Shaping a minibinder against a fungal cytochrome b5 domain

The surface that the binder covered was a patchwork of helices and loops, rich in aromatic side chains and dotted with charged ones. It belonged to a fungal cytochrome b5 heme-binding domain-containing protein.

The target sequence: MLWQTYTPAELSRFDGSSEQDKRILMGVQGRVFDVTASAGFYGPGGPYENFAGRDASRGLALQSFDADVLTPTDQPLDTLQDLTQAQKENLQGWLEMYANKYTECGEIRNPPLK

The 89-residue starting binder: SLLEEFEEKIEELIKEFYKEVKKVKNPDEAKEVVREYVQKVKELMEKYEELAAEEGDEEDLEEIKRIAYKLMLSEMKILFELEEMFAKR

Here is the predicted structure of the unmutated complex.
Amino acid sequence: MLWQTYTPAELSRFDGSSEQDKRILMGVQGRVFDVTASAGFYGPGGPYENFAGRDASRGLALQSFDADVLTPTDQPLDTLQDLTQAQKENLQGWLEMYANKYTECGEIRNPPLK
Amino acid sequence: SLLEEFEEKIEELIKEFYKEVKKVKNPDEAKEVVREYVQKVKELMEKYEELAAEEGDEEDLEEIKRIAYKLMLSEMKILFELEEMFAKR
């Protein structure tokens, strides 16, 4: 898989729901991982479907799947500046686990300013 | 209280989860067991969220969600550990 840069809107298309592209991608702390092999968890109807095609950083840091940990895909990426040290450690631990298990296939960036 | 009832059932699920995890023999079995118990925790949370919302108890509602979400993520961490263990063999 080629390395690509994704905006939040571009990433959101990769949630496992497309008939033409079944890939499921997920953003963690600016890095993008292909979690398609775990579609039973991240795919439609799965217990972690909220993270599919999204920046999961705040959810992993806070250990929450609520809608309020997900930034709308037409808004700038969550800066995560308010995380506690414990929440930063949670996020870092998750990032290491995703990097060990899944293919890293890109980065997530805000769209260019005009 | 609803929160106490929820906590008791969560502890039962945790005990069942570890009992089943000890039986897995390969990564595919590990995935199935973990997915099953993550789903059970989510469904239990949803039941008790509905009950807490009917009583208007927002503090219990938030604590139920916090406990359930944390357990679901902990179960996924255990899957990563199991998959790593099988890869060493």
């Amino acid at each position: 898989m080629l390395w690509q840069t994704y905006t939040p809107a571009e990433l959101s298309r990769f949630d496992g729901s497309s008939e033409q592209d079944k890939r499921i991608l997920m953003g963690v702390q600016g890095r993008v991982f292909d979690v398609t092999a775990s579609a039973g968890f991240y795919g439609p109807g799965g217990p972690y479907e909220n993270f599919a095609g999204r920046d999961a950083s705040r959810g992993l840091a806070l250990q929450s799947f609520d809608a309020d940990v997900l930034t709308p895909t037409d808004q700038p990426l969550d800066t995560l500046q308010d995380l506690t040290q414990a929440q930063k450690e949670n996020l870092q631990g998750w990032l290491e686990m995703y990097a060990n298990k899944y293919t890293e296939c890109g980065e997530i960036r805000n769209p260019p300013l005009k | 209280s609803l929160l106490e009832e929820f906590e008791e059932k969560i502890e039962e699920l945790i005990k069942e989860f570890y009992k089943e995890v000890k039986k897995v023999k390969n990564p595919d079995e590990a995935k199935e067991v973990v997915r099953e118990y993550v789903q059970k925790v989510k469904e239990l949370m949803e039941k008790y969220e509905e009950l807490a919302a009917e009583e208007g108890d927002e503090e219990d509602l938030e604590e139920i969600k916090r406990i359930a979400y944390k357990l679901m993520l902990s179960e996924m961490k255990i899957l990563f550990e199991l998959e790593e263990m099988f890869a060493k063999r």

The binder's second helix lay against target Phe41, Pro47 and Tyr48. Its third helix ran from the target loop around Phe65, past Tyr48, to Trp94, Met97 and Lys101. In each round, a script made substitutions in the best design so far, the incumbent, and the result was compared with that design. Every structure here, and every gain, loss or tie, was computed rather than measured.

1. With V34F and K65H, the binder was predicted to bind far less tightly. Its Val34, in the second helix, had rested on target Phe41, and its Lys65, in the third, had formed a salt bridge with target Asp66. The variant could not be placed reliably on the target, so there were no new contacts to explain the loss. The starting design stayed.

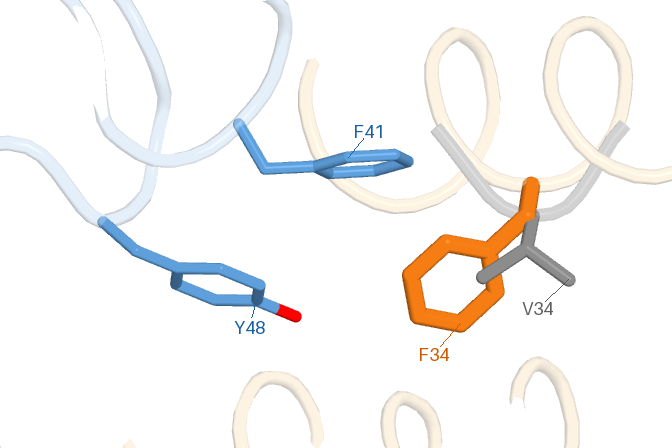
V34F beside target Phe41 and Tyr48, with the old side chain in gray, the new one in orange and target residues in blue. Dashes in these pictures mark polar contacts in a single prediction; the description keeps to bonds found in a majority of the models.

2. Q39T came out as a probable wash for modelled binding. Glutamine at this second-helix position only grazed target Pro47, and threonine did the same. Trading polar side chains at the rim seemed to matter little, and the incumbent remained.

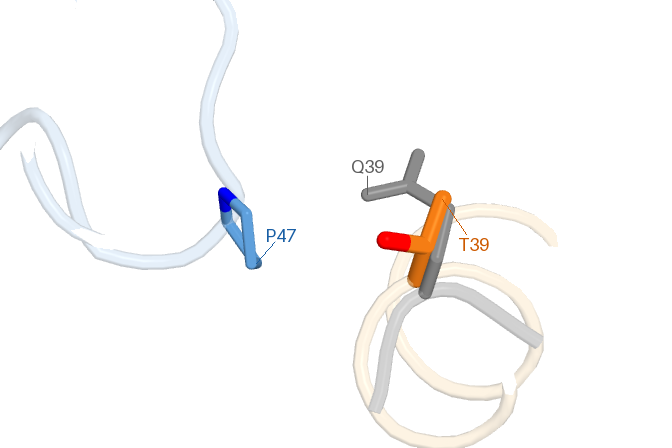
Q39T with target Pro47.

3. Taken together, Q39M and M76L were predicted to favor binding, and both were kept. Binder Met39 now settled against target Pro47, a plausible match of nonpolar surfaces. In the third helix, Leu76 retained methionine's contacts with target Tyr48 and Trp94 but gave up Phe41, while binder Phe80 gained target Tyr98. Either substitution, or both, could have supplied the benefit.

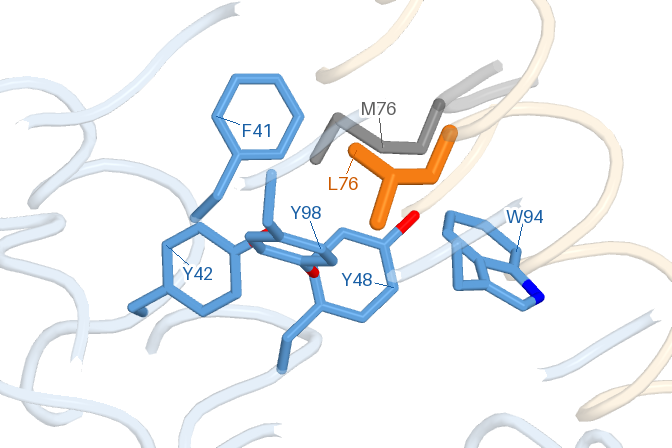
M76L among target Phe41, Tyr42, Tyr48, Trp94 and Tyr98.

4. With K70P, the binder was expected to bind about as tightly as before. Lysine and proline alike just brushed target Gln63. Proline often disturbs a helix, but no clear penalty emerged at this spot in the third. The substitution was not adopted.

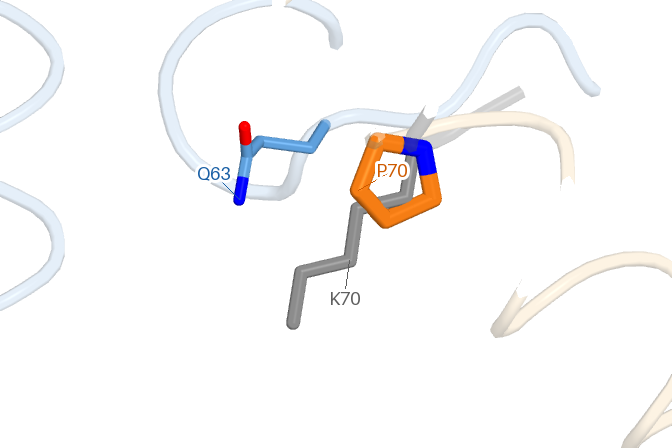
K70P with target Gln63.

5. L76W with K77T was a probable impairment, and a large one in the calculations. Binder Leu76 had nestled against target Tyr48 and Trp94; tryptophan met Lys101 instead, in a shifted pose. Threonine lost the hold that binder Lys77 had on target Trp94 and Met97, and binder Phe80 left Trp94, Met97 and Tyr98. The tryptophan may have been too bulky, though its effect was not isolated. Both were discarded.

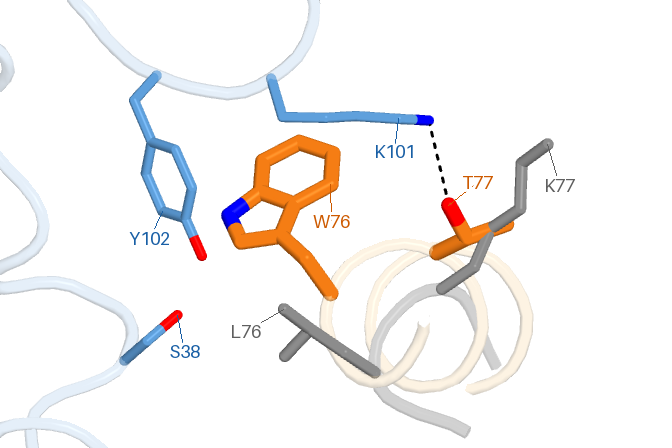
L76W and K77T near target Ser38, Lys101 and Tyr102, with the old binder laid onto the new pose.

6. As a pair, K31M and M72Q appeared to disfavor modelled binding strongly, and were dropped. In the binder's second helix, Met31 leaned on target Phe41, which lysine had scarcely reached. In the third, Gln72 kept the hydrogen bond from its backbone to target Tyr48 and the contact with Phe65, but lost methionine's packing against Tyr48. Binder Arg35 also eased off target Gly40. A polar amide was perhaps a poor fit among aromatic rings.

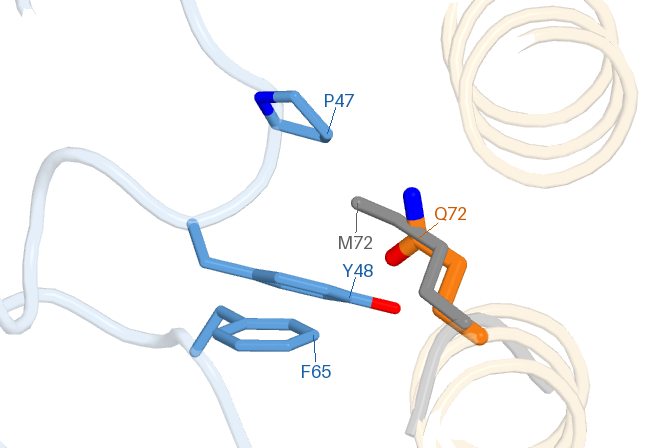
M72Q beside target Pro47, Tyr48 and Phe65.

7. With K70F and F80Y, predicted binding became far weaker, so the incumbent stood. Binder position 70 still only skimmed target Gln63. Farther along the third helix, Phe80 had touched target Trp94, Met97, Tyr98, Lys101 and Tyr102, whereas tyrosine kept just Met97 and Lys101. Binder Met72 and Lys77 also lost their packing against target Tyr48 and Met97, respectively. The aromatic pocket may have had no place for an added hydroxyl.

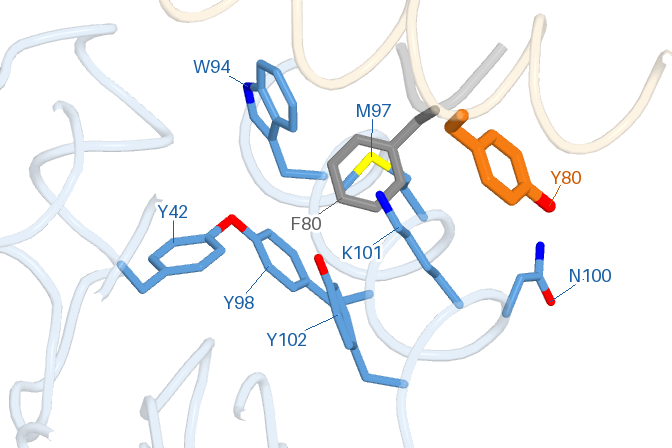
F80Y among target residues including Trp94, Met97, Tyr98, Lys101 and Tyr102.

8. Y69D was, by prediction, a probable wash, and was not retained. Like tyrosine, aspartate at this third-helix position lay against target Ser64 and Phe65, and it added a hydrogen bond to the Phe65 backbone. Binder Lys77 gained a hydrogen bond to target Asn90, but binder Lys65 lost its salt bridge to target Asp66. The gains and the loss may have cancelled.

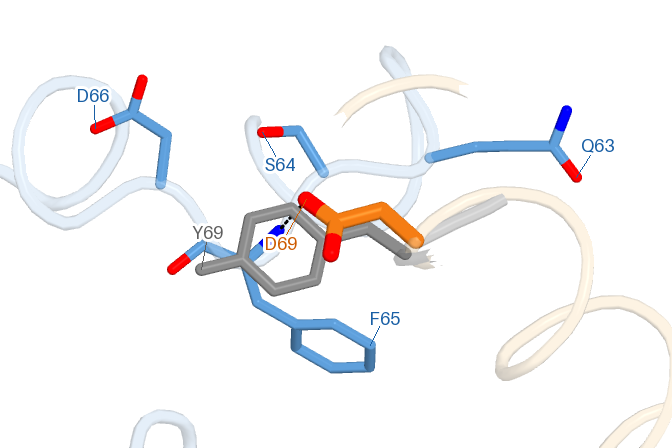
Y69D alongside target Gln63, Ser64, Phe65 and Asp66.

9. Taken on its own, L73R was computed to disfavor binding. Arginine, in the third helix, preserved leucine's contacts with target Gln63, Phe65 and Trp94, and added hydrogen bonds to the side chain and backbone of Gln63. Binder Lys31 even gained a hydrogen bond to the backbone of target Ala37. Presumably these bonds could not repay the cost of pulling a charge out of water into aromatic surroundings. Leucine stayed.

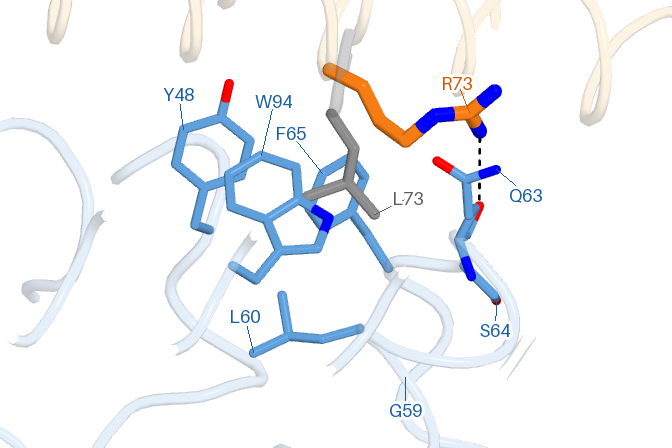
L73R amid target residues including Tyr48, Gln63, Phe65 and Trp94.

10. With F80Q and E84A, the modelled binder held on far less tightly, and the pair was set aside. Of the target pocket that had surrounded binder Phe80, glutamine reached only Met97, which binder Lys77 no longer touched. A helical turn away, alanine gave up glutamate's faint contact with target Asn100. Losing the aromatic ring seemed the likelier cause.

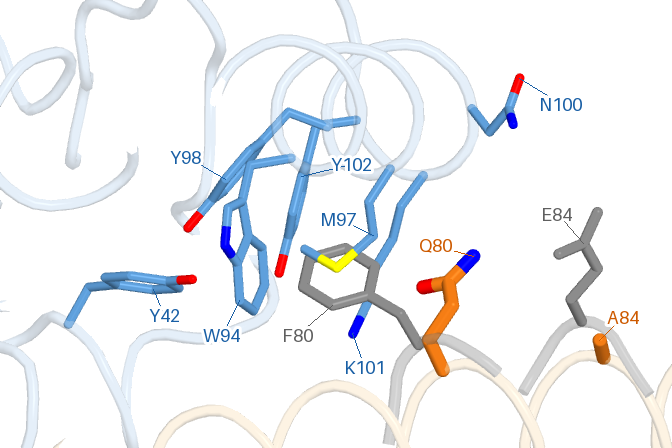
F80Q and E84A with target residues including Trp94, Met97, Tyr98 and Asn100.

11. Y69A registered as a probable improvement in computed binding and joined the incumbent. Alanine still met target Ser64 and Phe65, despite lacking tyrosine's ring. Meanwhile binder Leu73 reached target Tyr48, and binder Lys77 formed a hydrogen bond to target Asn90. A small, helix-friendly residue may have let the third helix seat more snugly.

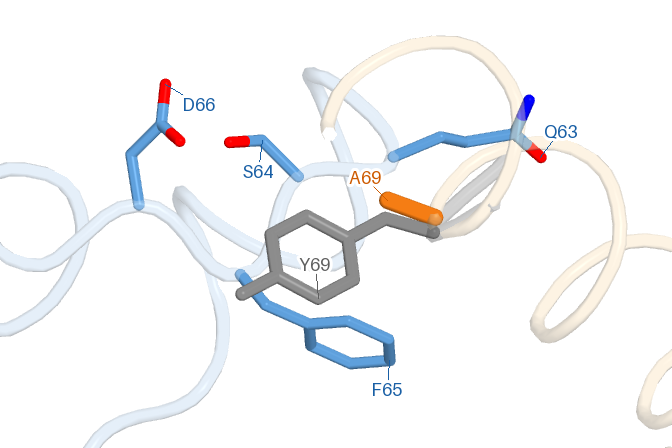
Y69A alongside target Gln63, Ser64, Phe65 and Asp66.

12. Together, K77Q and E81M were predicted to disfavor binding heavily, and neither was kept. Binder Gln77 still lay against target Trp94 and Met97 but lacked lysine's hydrogen bond to Asn90. One turn along, Glu81 had grazed target Met97, while methionine found no lasting partner. Binder Leu73 also lost target Tyr48. Lysine's long reach and charged tip may have mattered, though the pairing left that uncertain.

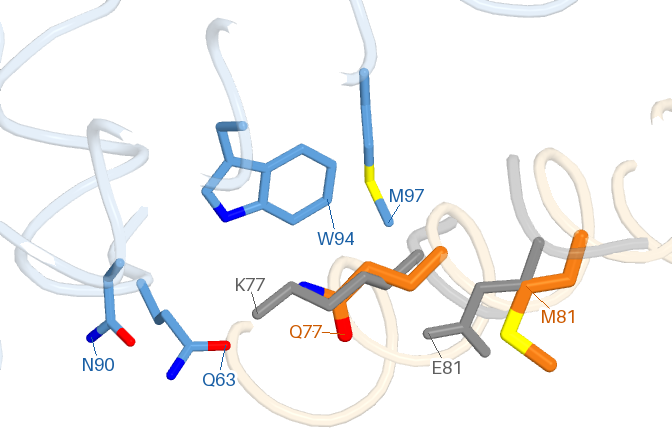
K77Q and E81M near target Gln63, Asn90, Trp94 and Met97.

13. With V38A and E84A, the binder was predicted to bind more tightly and became the incumbent. Its Ala38 kept valine's contacts with target Pro47 and Tyr48, while its Ala84 again let go of target Asn100. Binder Arg35 gained target Pro47, and binder Lys42 formed a salt bridge with target Glu49, although the bridge from binder Lys65 to target Asp66 vanished. A smaller residue at 38 may have let the second helix approach, but neither substitution was tested alone. Still, E84A's presence here cast further suspicion on F80Q in round 10.

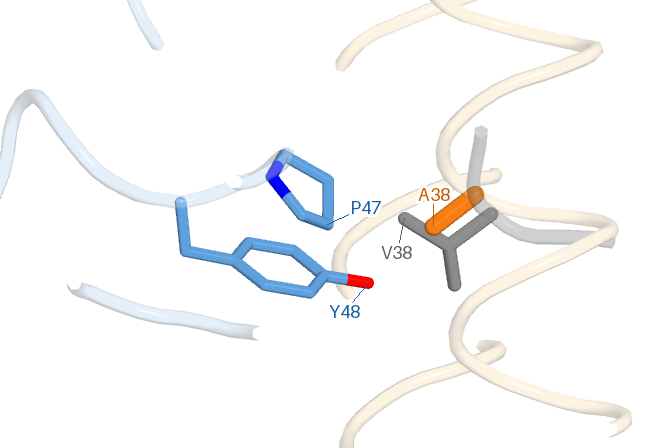
V38A beside target Pro47 and Tyr48.

14. R35T with K77G amounted to a probable, and severe, impairment of modelled binding. Binder Arg35 had hydrogen-bonded to the backbone of target Gly40 and stretched across Gly40, Phe41 and Pro47; threonine retained only Phe41. Binder Lys77 had by then hydrogen-bonded to target Gln63 and Asn90 while lying on Trp94 and Met97; glycine hardly reached Trp94. Binder Leu73 lost target Tyr48 too. Both helices had apparently lost an anchor, and the incumbent held.

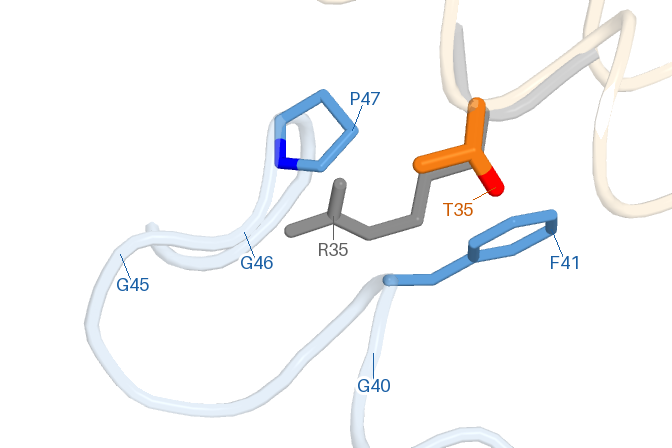
R35T with target Gly40, Phe41, Gly45, Gly46 and Pro47.

15. In combination, L73K and E81D were computed to disfavor binding sharply, and were rejected. Binder Leu73 had sat among target Tyr48, Gln63, Phe65 and Trp94, whereas binder Glu81 had no stable contact. No dependable arrangement of the new complex emerged, so its contacts offered no explanation. The earlier arginine result suggested that a charge at 73 was again the trouble.

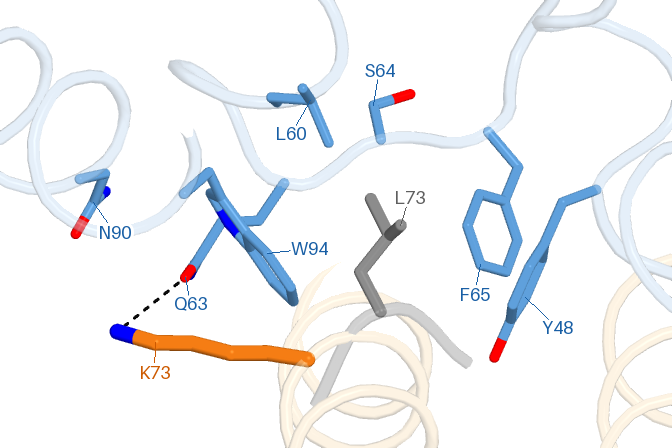
L73K amid target residues including Tyr48, Gln63, Phe65 and Trp94.

16. With K70P, tried now on the newer incumbent, expected binding was about as tight as before. Proline rested on target Gln63, which lysine had only brushed. Binder Lys42 gained target Pro47, and binder Glu62 no longer sat near the like charge of target Asp66, but binder Lys77 lost its hydrogen bond to Gln63. The changes seemed to balance, and lysine stayed.

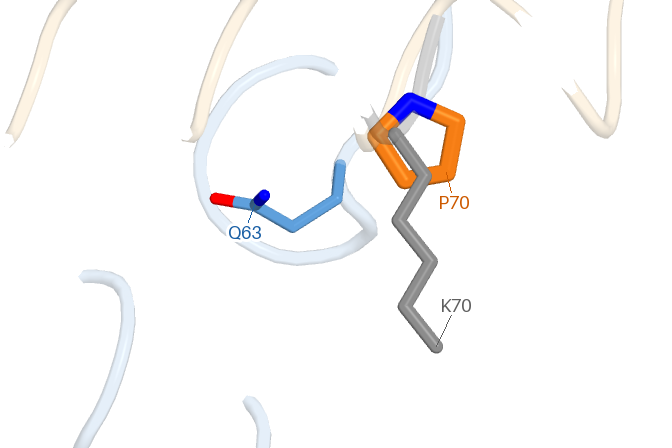
K70P next to target Gln63.

The best design overall came from round 13. It carried V38A, Q39M, Y69A, M76L and E84A, and was predicted to bind far better than the start, through a confidently modelled interface.

Its sequence: SLLEEFEEKIEELIKEFYKEVKKVKNPDEAKEVVREYAMKVKELMEKYEELAAEEGDEEDLEEIKRIAAKLMLSELKILFELEAMFAKR

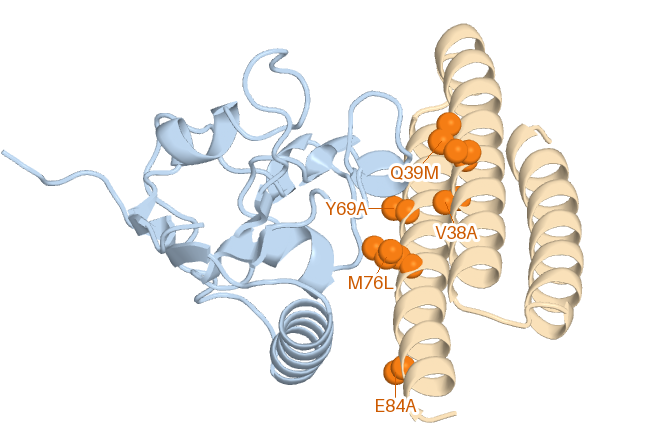
The whole final complex, with the target in pale blue, the binder in pale orange and side chains that differ from the start as orange spheres.

So what did this target want? The predictions favored a nonpolar stripe along the binder's third helix: Met72, Leu73 and Leu76 against the patch formed by target Tyr48, Phe65 and Trp94, and Phe80 in the pocket around Trp94, Met97 and Tyr98. Binder Val34 and Leu79 covered target Phe41, and Met39 covered Pro47. Where the binder met target loops, alanine was favored at 69 and, less certainly, at 38.

Around that core, the favored design used long charged side chains: binder Arg35 reaching the backbone of target Gly40, Lys77 reaching target Gln63 and Asn90, and Lys42 and Glu83 pairing with target Glu49 and Lys101. The predictions argued most directly against a positive charge at binder position 73. On the evidence of paired substitutions, they also discouraged polar groups at 72 or 80, large rings at 34 or 76, and shorter side chains at 35 or 77.